Designing a nanobody against an LPS-assembly lipoprotein

The surface this nanobody covers is a patch of β-strands, together with a connecting loop and a neighbouring stretch of helix. It belongs to the LPS-assembly lipoprotein of Actibacterium pelagium, and the sequence used here may be just one domain of that protein. Every structure and binding effect described below is computed, not measured.

Target sequence: MGLAALPLAGCGYQPAHGTRGAASAALGNIRIQDPTDEAAFELVEQLERRLSGEGNPTHELRYTISTNRRRLAVTEEEITTGYNLNGRVDFQIVDLRDQSIATQGSVSNFSTYSATANTVAARASERDARRRLMVMLADDLTARLIATAGTWAT

Starting nanobody: QVQLVESGGGLVQPGGSLRLSCAASGFTVSTYTMAWFRQAPGKEREGVSWLSAPGSFTTYVDSVKDRFTISRHNANNTVYLQMNMLKPEDTAIYYCAAKRPRDGPFTKDTADYWGQGTQVTVSS

Co-folded model of the target and the binder:
Amino acid sequence: MGLAALPLAGCGYQPAHGTRGAASAALGNIRIQDPTDEAAFELVEQLERRLSGEGNPTHELRYTISTNRRRLAVTEEEITTGYNLNGRVDFQIVDLRDQSIATQGSVSNFSTYSATANTVAARASERDARRRLMVMLADDLTARLIATAGTWAT
Amino acid sequence: QVQLVESGGGLVQPGGSLRLSCAASGFTVSTYTMAWFRQAPGKEREGVSWLSAPGSFTTYVDSVKDRFTISRHNANNTVYLQMNMLKPEDTAIYYCAAKRPRDGPFTKDTADYWGQGTQVTVSS
Repeated sequence: MGLAALPLAGCGYQPAHGTRGAASAALGNIRIQDPTDEAAFELVEQLERRLSGEGNPTHELRYTISTNRRRLAVTEEEITTGYNLNGRVDFQIVDLRDQSIATQGSVSNFSTYSATANTVAARASERDARRRLMVMLADDLTARLIATAGTWAT
Repeated sequence: QVQLVESGGGLVQPGGSLRLSCAASGFTVSTYTMAWFRQAPGKEREGVSWLSAPGSFTTYVDSVKDRFTISRHNANNTVYLQMNMLKPEDTAIYYCAAKRPRDGPFTKDTADYWGQGTQVTVSS
């Protein structure tokens, strides 16, 4: 009689399981705002992989992307050795049944890249950092929508 | 401390236009989500239009889409509702509302601040 039952549910800490069906349905029925620039195309591509939807959507995700590049470090000779690329996505979820705001907020992240005197390599490093930043912002946004779905996905 | 004061209501014939103003004090309109609600006689107060912060998104209920325009004017800390092609069913008390930027919906039950309202009557 050594097989103990799994009383892992004894704490009552499964509210995510109690709302998983509604949250999962809403997350699968989000229409994402059409992108109009390179950053938005990358963000939307990543979001669509995470928020797959088929049929008629019940919600729309709207967003605005802001980025800002700043020097991260400078040598004693005033040579920049790295950059910090900061990004923010402001978002809104609209319930398409009545056009009300289901939720809204923002997520922020950053990526870094090394400075170089080679202009071609510098542009390649910046493009890579911008792509990595959009991937991270998409992850952050998806996590936020999942974490708050019990509030907005009804 | 926080105050929202609506103005610009009145009597107008069908097809007419009005511009409502909501002058805010005690906070900056660009940092809060601002909204217009309305309450028709015998009905519950309902949302009409929202202007979000962050992101400056505008949202309209279907019944007013393409006829109403929400905007803000930061220099005078005022939010506007331009109402065109007014119909008798637009008759209501219109309320300005504000909500601090946080996750969740902006409904009549989650608004942080309200104005006292301005009457709009659309009648021949």

Residues are numbered sequentially along each chain, not by an antibody scheme, and all substitutions are in the binder. At the start, binder T33 in CDR1 hydrogen-bonds to target Q104. In CDR2, W50 lies against target S100 and I101, while F57 covers a patch around target R62 and Q92. In CDR3, D103 forms a salt bridge with target R144. Each variant is built from, and compared with, the best design so far, called the parent sequence.

How would you expect T33I/G104I to affect complex formation? Complex formation is predicted to be favoured. Binder position 33 trades its hydrogen bond to target Q104 for packing against that residue and I101. Binder position 104 loses a backbone hydrogen bond to target T103, and its new isoleucine only grazes target I101, A102, T151 and W152. Binder W50 and F57 also shift their contacts. More nonpolar contact around target I101 may explain the gain, although neither substitution is tested alone. Both enter the parent sequence.

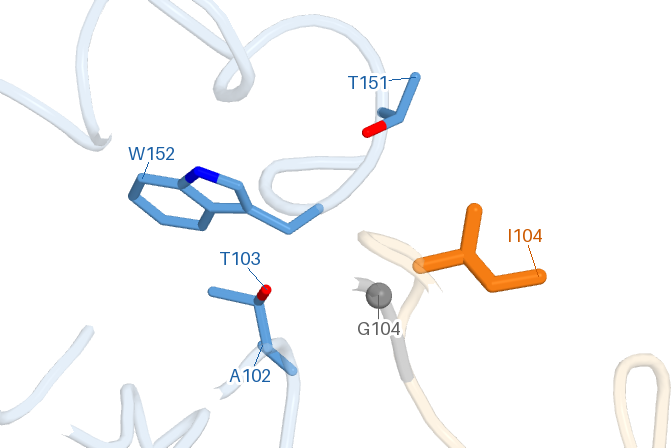
G104I beside target A102, T103, T151 and W152, with the old side chain gray, the new one orange and target residues blue. In every panel, a dashed line is a polar contact in that particular model; the text follows the consensus of the predictions, so the two can differ.

Should W50Q/P105K be avoided? No, it is predicted to boost binding. Q50 keeps the tryptophan's packing against target S100 and I101 and adds a hydrogen bond to the I101 backbone. In CDR3, P105 rests against target A102 and W152, whereas K105 lies along target D95, S100 and A102 and forms salt bridges with D95 and D98. These two acids plausibly outweigh repulsion from nearby target R97. Both substitutions are carried forward.

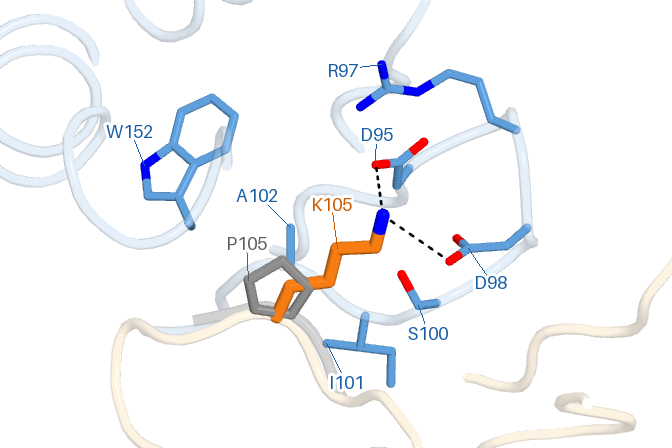
P105K among target D95, R97, D98, S100 and A102.

What does I33Q/Q50H/F57R do to binding? It greatly weakens predicted binding, and no reliable bound arrangement emerges, so the new contacts are unknown. In the parent sequence, I33 and Q50 both contact target I101, and F57 lies against target R62 and Q92. An arginine beside R62 could be repelled, but disturbance around I101 could matter as much. The parent sequence stays.

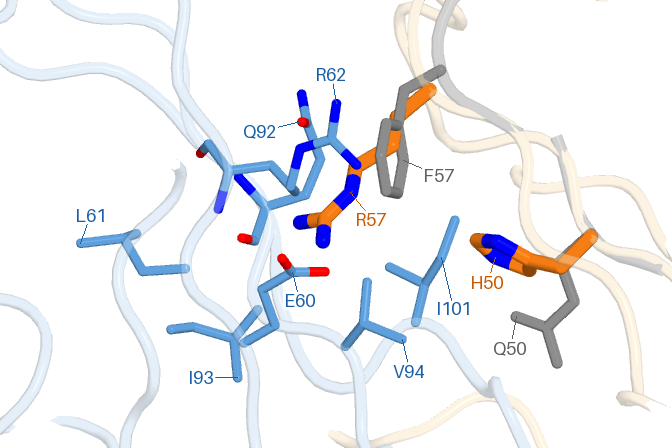
F57R and Q50H overlaid on the parent pose, near target R62, Q92 and I101.

What outcome would you predict for L51V/A53P? Complex formation is computed to be strongly disfavoured, with no dependable placement of the binder. In the parent's CDR2, L51 only brushes target I101, while the backbone of A53 hydrogen-bonds to target Q104. Proline restricts the backbone and lacks an amide hydrogen, so it may upset that bond or the loop's shape. Neither substitution is kept.

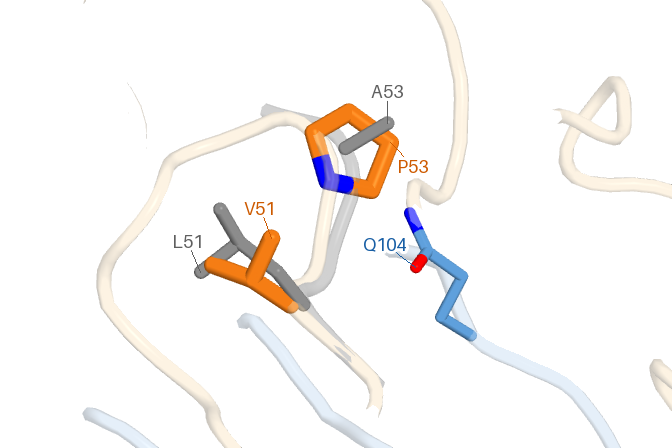
A53P and L51V overlaid on the parent pose, near target Q104.

Is R102S/D103G/F106Y a combination to avoid? Yes, predicted binding drops sharply, and the binder's position becomes uncertain. In the parent sequence, R102 has little contact with the target, but D103 hydrogen-bonds to target T103, leans on T148 and makes backbone hydrogen bonds with T151 and W152. Binder F106 pairs its backbone with that of target I101. Glycine removes a bonding side chain and may loosen this stretch of CDR3, though the three effects cannot be separated. The variant is dropped.

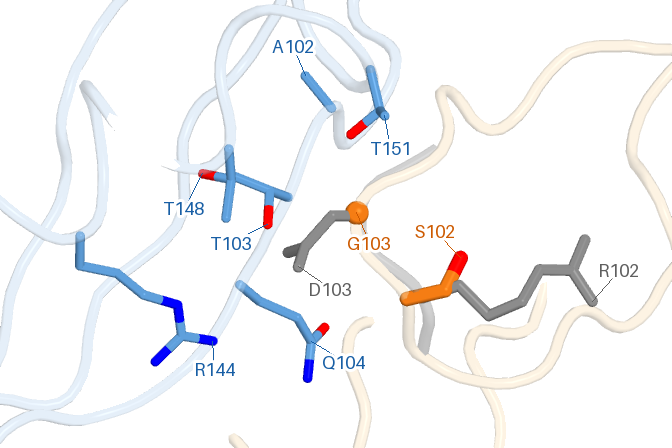
D103G and R102S overlaid on the parent pose, near target T103, R144, T148 and T151.

What happens to binding with L51F/S52T/K105S? It is predicted to weaken greatly, leaving no trustworthy model of the complex. Binder L51 and S52 make only glancing contacts in the parent sequence, whereas K105 pairs with target D95 and D98. Serine has neither the charge nor the reach for those salt bridges, which is one likely cost, and the bulkier CDR2 residues may be another. The parent sequence is unchanged.

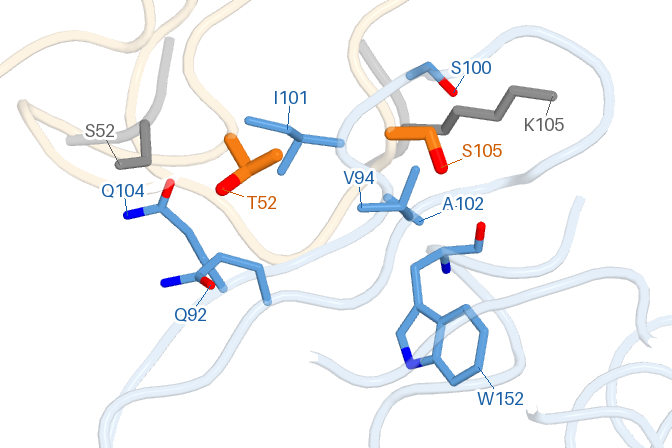
K105S and S52T overlaid on the parent pose, near target S100, I101, A102 and Q104.

Will A53I/D103P favour or disfavour the complex? The prediction is that it disfavours it. I53 keeps the backbone hydrogen bond to target Q104 and adds packing there. P103 preserves the contacts with target T148, T151 and W152, but loses the aspartate's hydrogen bond to target T103. That loss may outweigh both the added packing and a new backbone bond between binder I104 and target A102. The pair is set aside.

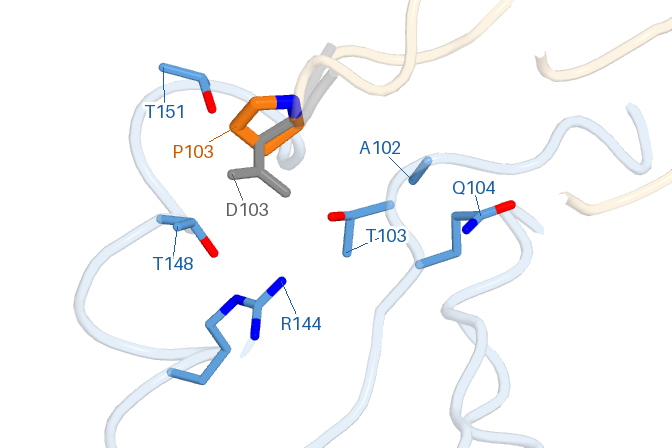
D103P beside target T103, R144, T148 and T151.

Should A53V/D103E be avoided? Yes, modelled binding drops. V53 retains the backbone bond to target Q104. The longer E103 reaches target R144 for a salt bridge and still contacts T148 and T151, but gives up the hydrogen bonds to target T103 and W152. Keeping the negative charge seems not to be enough, perhaps because aspartate's shorter reach fits better, although the valine may share the blame. The parent sequence stands.

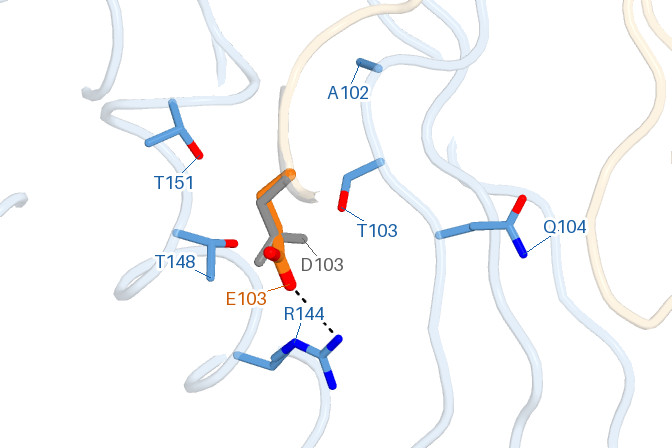
D103E beside target T103, R144, T148 and T151.

What does L51A/F106K do to binding? It weakens predicted binding severely, and the binder cannot be placed with confidence. In the parent sequence, L51 scarcely meets target I101, and F106 bonds to it through the backbone, as lysine could in principle do too. These contacts do not explain so large a loss, though the two hydrophobic side chains may support the nanobody's own structure. Both stay as they are.

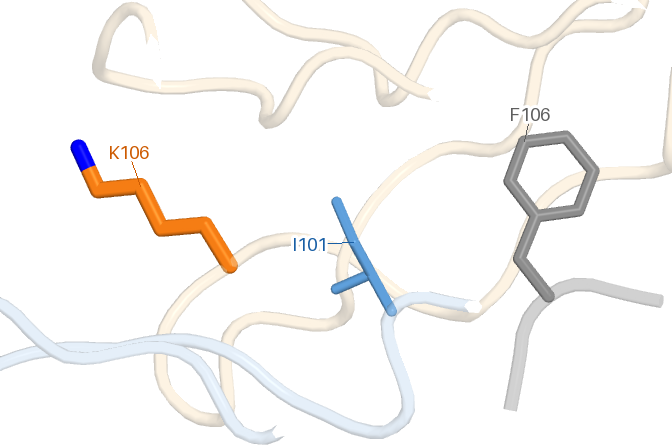
F106K overlaid on the parent pose, near target I101.

How should complex formation respond to A53V/F57Q/K105H? It is predicted to be strongly disfavoured, with no settled binding geometry. The substitutions remove the aromatic ring lying against target R62 and Q92, and put a shorter, mostly neutral histidine in place of the lysine that pairs with target D95 and D98. Since A53V/D103E still gives a defined complex, the changes at binder positions 57 and 105 are the likelier causes. None is carried forward.

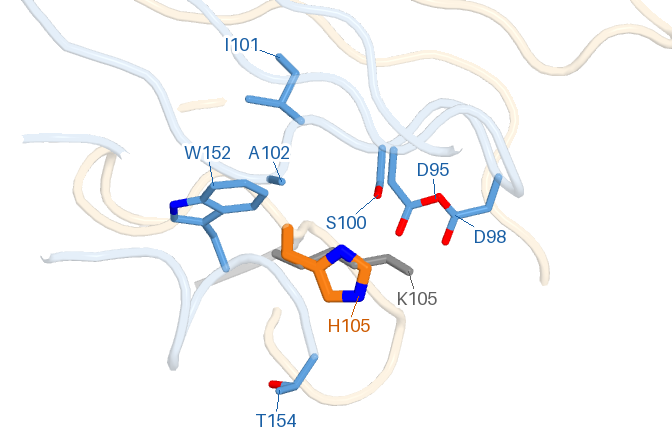
K105H overlaid on the parent pose, near target D95, D98, S100 and A102.

Is G55P/S56D/T58Y best avoided? No, binding is expected to improve. None of these CDR2 positions has a steady target contact in the parent sequence. Afterwards P55 rests against target D90, while D56 and Y58 still make no lasting contact. Elsewhere, binder R102 gains a backbone hydrogen bond to target T103, and binder I33 loses its packing with target Q104. Proline may help by adding contact and stiffening the loop, but its effect is not isolated. All three join the parent sequence.

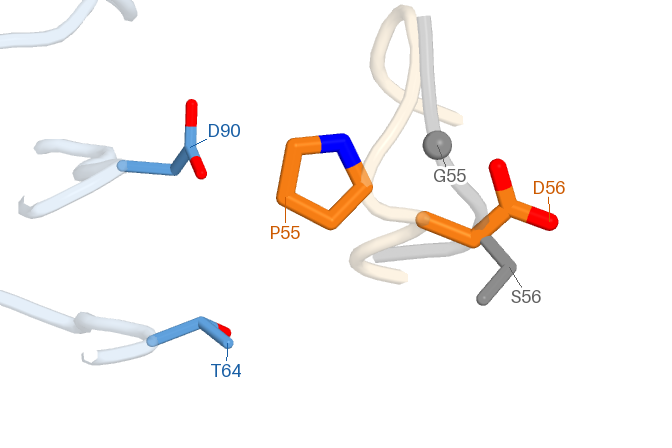
G55P and S56D beside target T64 and D90.

How does A53G/F57H/D103Y change binding? It is computed to weaken it greatly, and the new contacts cannot be read reliably. In the current parent sequence, D103 has a salt bridge to target R144 as well as its contacts with T103, T148, T151 and W152. A bulky, uncharged tyrosine is unlikely to reproduce that network. The CDR2 substitutions may also unsettle the bond to target Q104 and the packing against R62 and Q92. The variant is discarded.

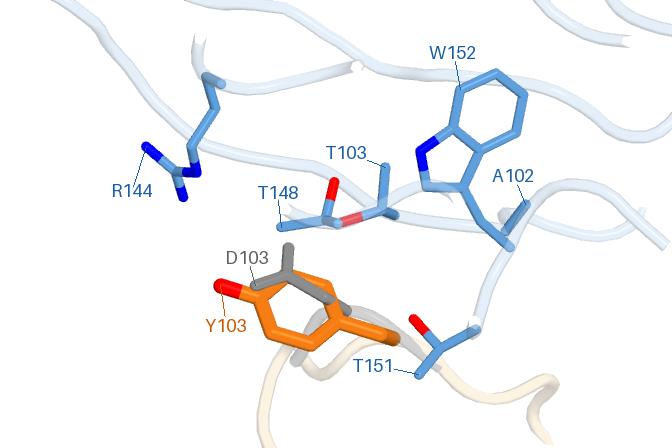
D103Y among target T103, R144, T148, T151 and W152.

What would you predict for complex formation with F57E/R102T? It is strongly disfavoured in the calculation, which yields no convincing bound structure. Glutamate might seem a natural partner for target R62, but it replaces a ring that lies against both R62 and Q92. Binder R102 bonds to target T103 through its backbone, which a β-branched threonine could distort. The known contacts do not settle the cause, and the parent sequence is retained.

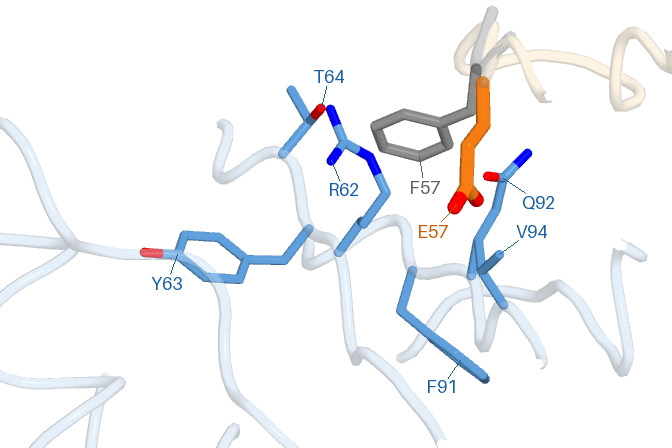
F57E overlaid on the parent pose, near target R62, T64 and Q92.

Should S52G/F57N/K105F be avoided? Yes, predicted binding falls steeply, with no clear docking position. The parent's S52 touches the target only lightly, and F57 lies against target R62 and Q92. Binder K105 supplies salt bridges to target D95 and D98 and a backbone bond to A102. Phenylalanine cannot pair with those acids, a plausible cost alongside the two CDR2 changes. Nothing is kept.

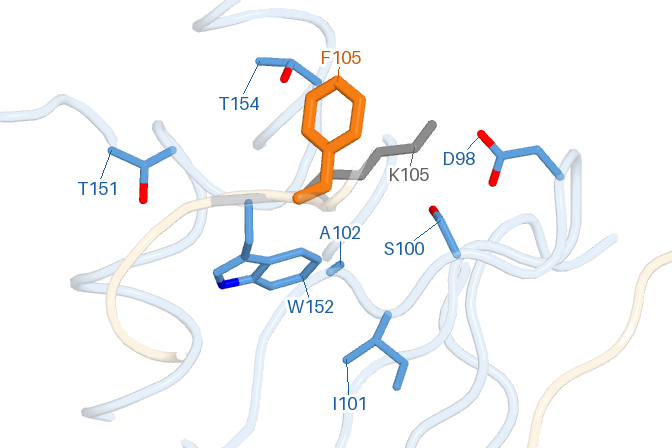
K105F overlaid on the parent pose, near target D98, S100, A102 and W152.

What does F57Y/I104V/K105Y do to binding? Modelled binding becomes much weaker, and the complex is too uncertain to assign contacts. Two substitutions are chemically modest: F57Y adds a hydroxyl to the ring beside target R62 and Q92, and I104V trims a side chain that only skims the target. K105Y again removes the charge facing target D95 and D98, making it the leading suspect without proving the case. The parent sequence remains.

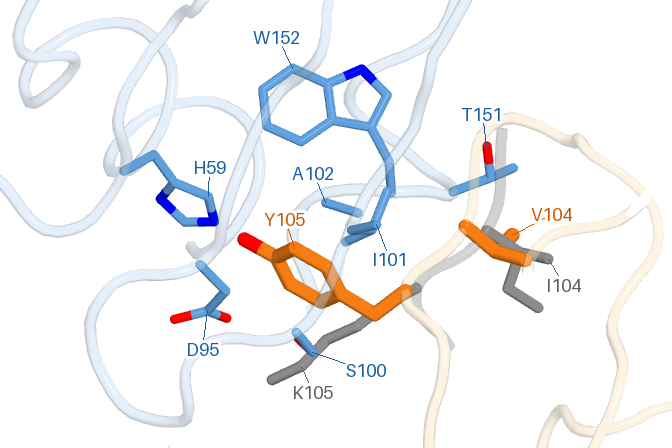
K105Y and I104V overlaid on the parent pose, near target D95, A102, T151 and W152.

How would you expect F57S/R102S to affect complex formation? Complex formation is predicted to be favoured. S57 still lies against target Q92 and hydrogen-bonds to R62, where phenylalanine offers packing. Binder Y58 gains a backbone hydrogen bond to the same arginine, and S102 keeps the backbone bond to target T103. Binder D103 loses its salt bridge to target R144 and swaps its backbone bond to T151 for packing. A small hydroxyl side chain may let CDR2 settle against target R62. The result also suggests that R102S alone does not account for the loss with R102S/D103G/F106Y. Both serines enter the parent sequence.

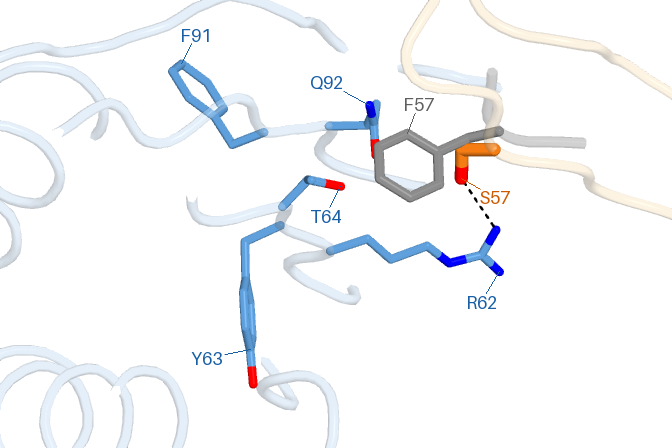
F57S beside target R62, T64 and Q92.

Is L51W/A53L/S57Q one to avoid? Yes, binding is predicted to drop heavily, and no reliable complex is found. All three substitutions enlarge CDR2 side chains. In the parent sequence, L51 grazes target I101, A53 bonds through its backbone to target Q104, and S57 hydrogen-bonds to target R62. The extra bulk may crowd the loop out of this arrangement. The variant is not adopted.

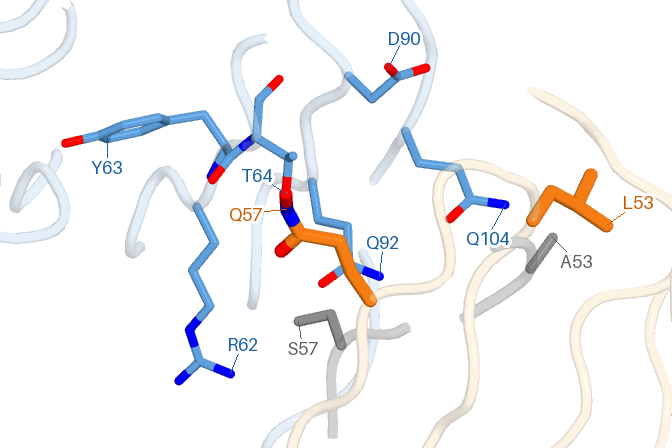
S57Q and A53L beside target R62, D90, Q92 and Q104.

The best design overall carries T33I/W50Q/G55P/S56D/F57S/T58Y/R102S/G104I/P105K. It is predicted to bind far better than the starting nanobody, and its interface is modelled with confidence.

Final sequence: QVQLVESGGGLVQPGGSLRLSCAASGFTVSTYIMAWFRQAPGKEREGVSQLSAPPDSYTYVDSVKDRFTISRHNANNTVYLQMNMLKPEDTAIYYCAAKRPSDIKFTKDTADYWGQGTQVTVSS

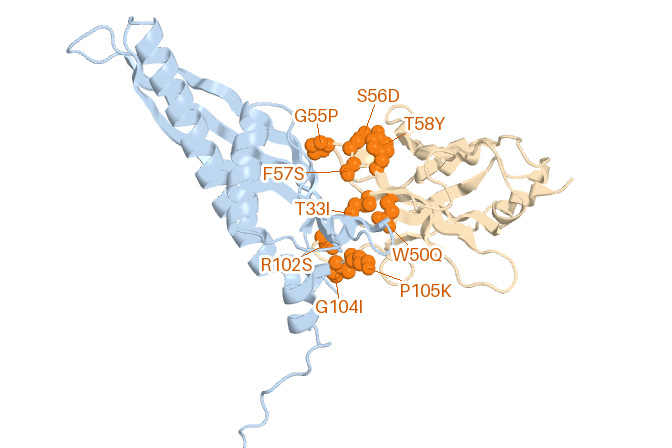
The whole final complex, with the target pale blue, the binder pale orange and side chains that differ from the start as orange spheres.

The predictions favour a binder that holds the target strand from Q99 to Q104 with both packing and backbone hydrogen bonds. Around target I101, that means a nonpolar isoleucine at binder position 33 and a glutamine at 50 that can also hydrogen-bond, with binder T59 nearby against target V94 and Q99. Binder A53, S102, K105 and F106 bond to this strand through their backbones, so loop shape probably matters along with side-chain chemistry.

In CDR3, the predictions favour a long, positive side chain at 105 for target D95 and D98, and a short aspartate at 103 that links target T103 with the helix bearing T148, T151 and W152. In CDR2, they favour proline at 55 against target T64 and D90, and a small serine at 57 beside target R62 and Q92.

The combinations to avoid, by these predictions, are those that replace binder K105, D103 or F106, or alter L51, S52 or A53. Every replacement tried at binder position 57 other than serine also belongs to a much poorer variant. Because the substitutions always come in groups, these preferences are firmer for the combinations than for any single residue.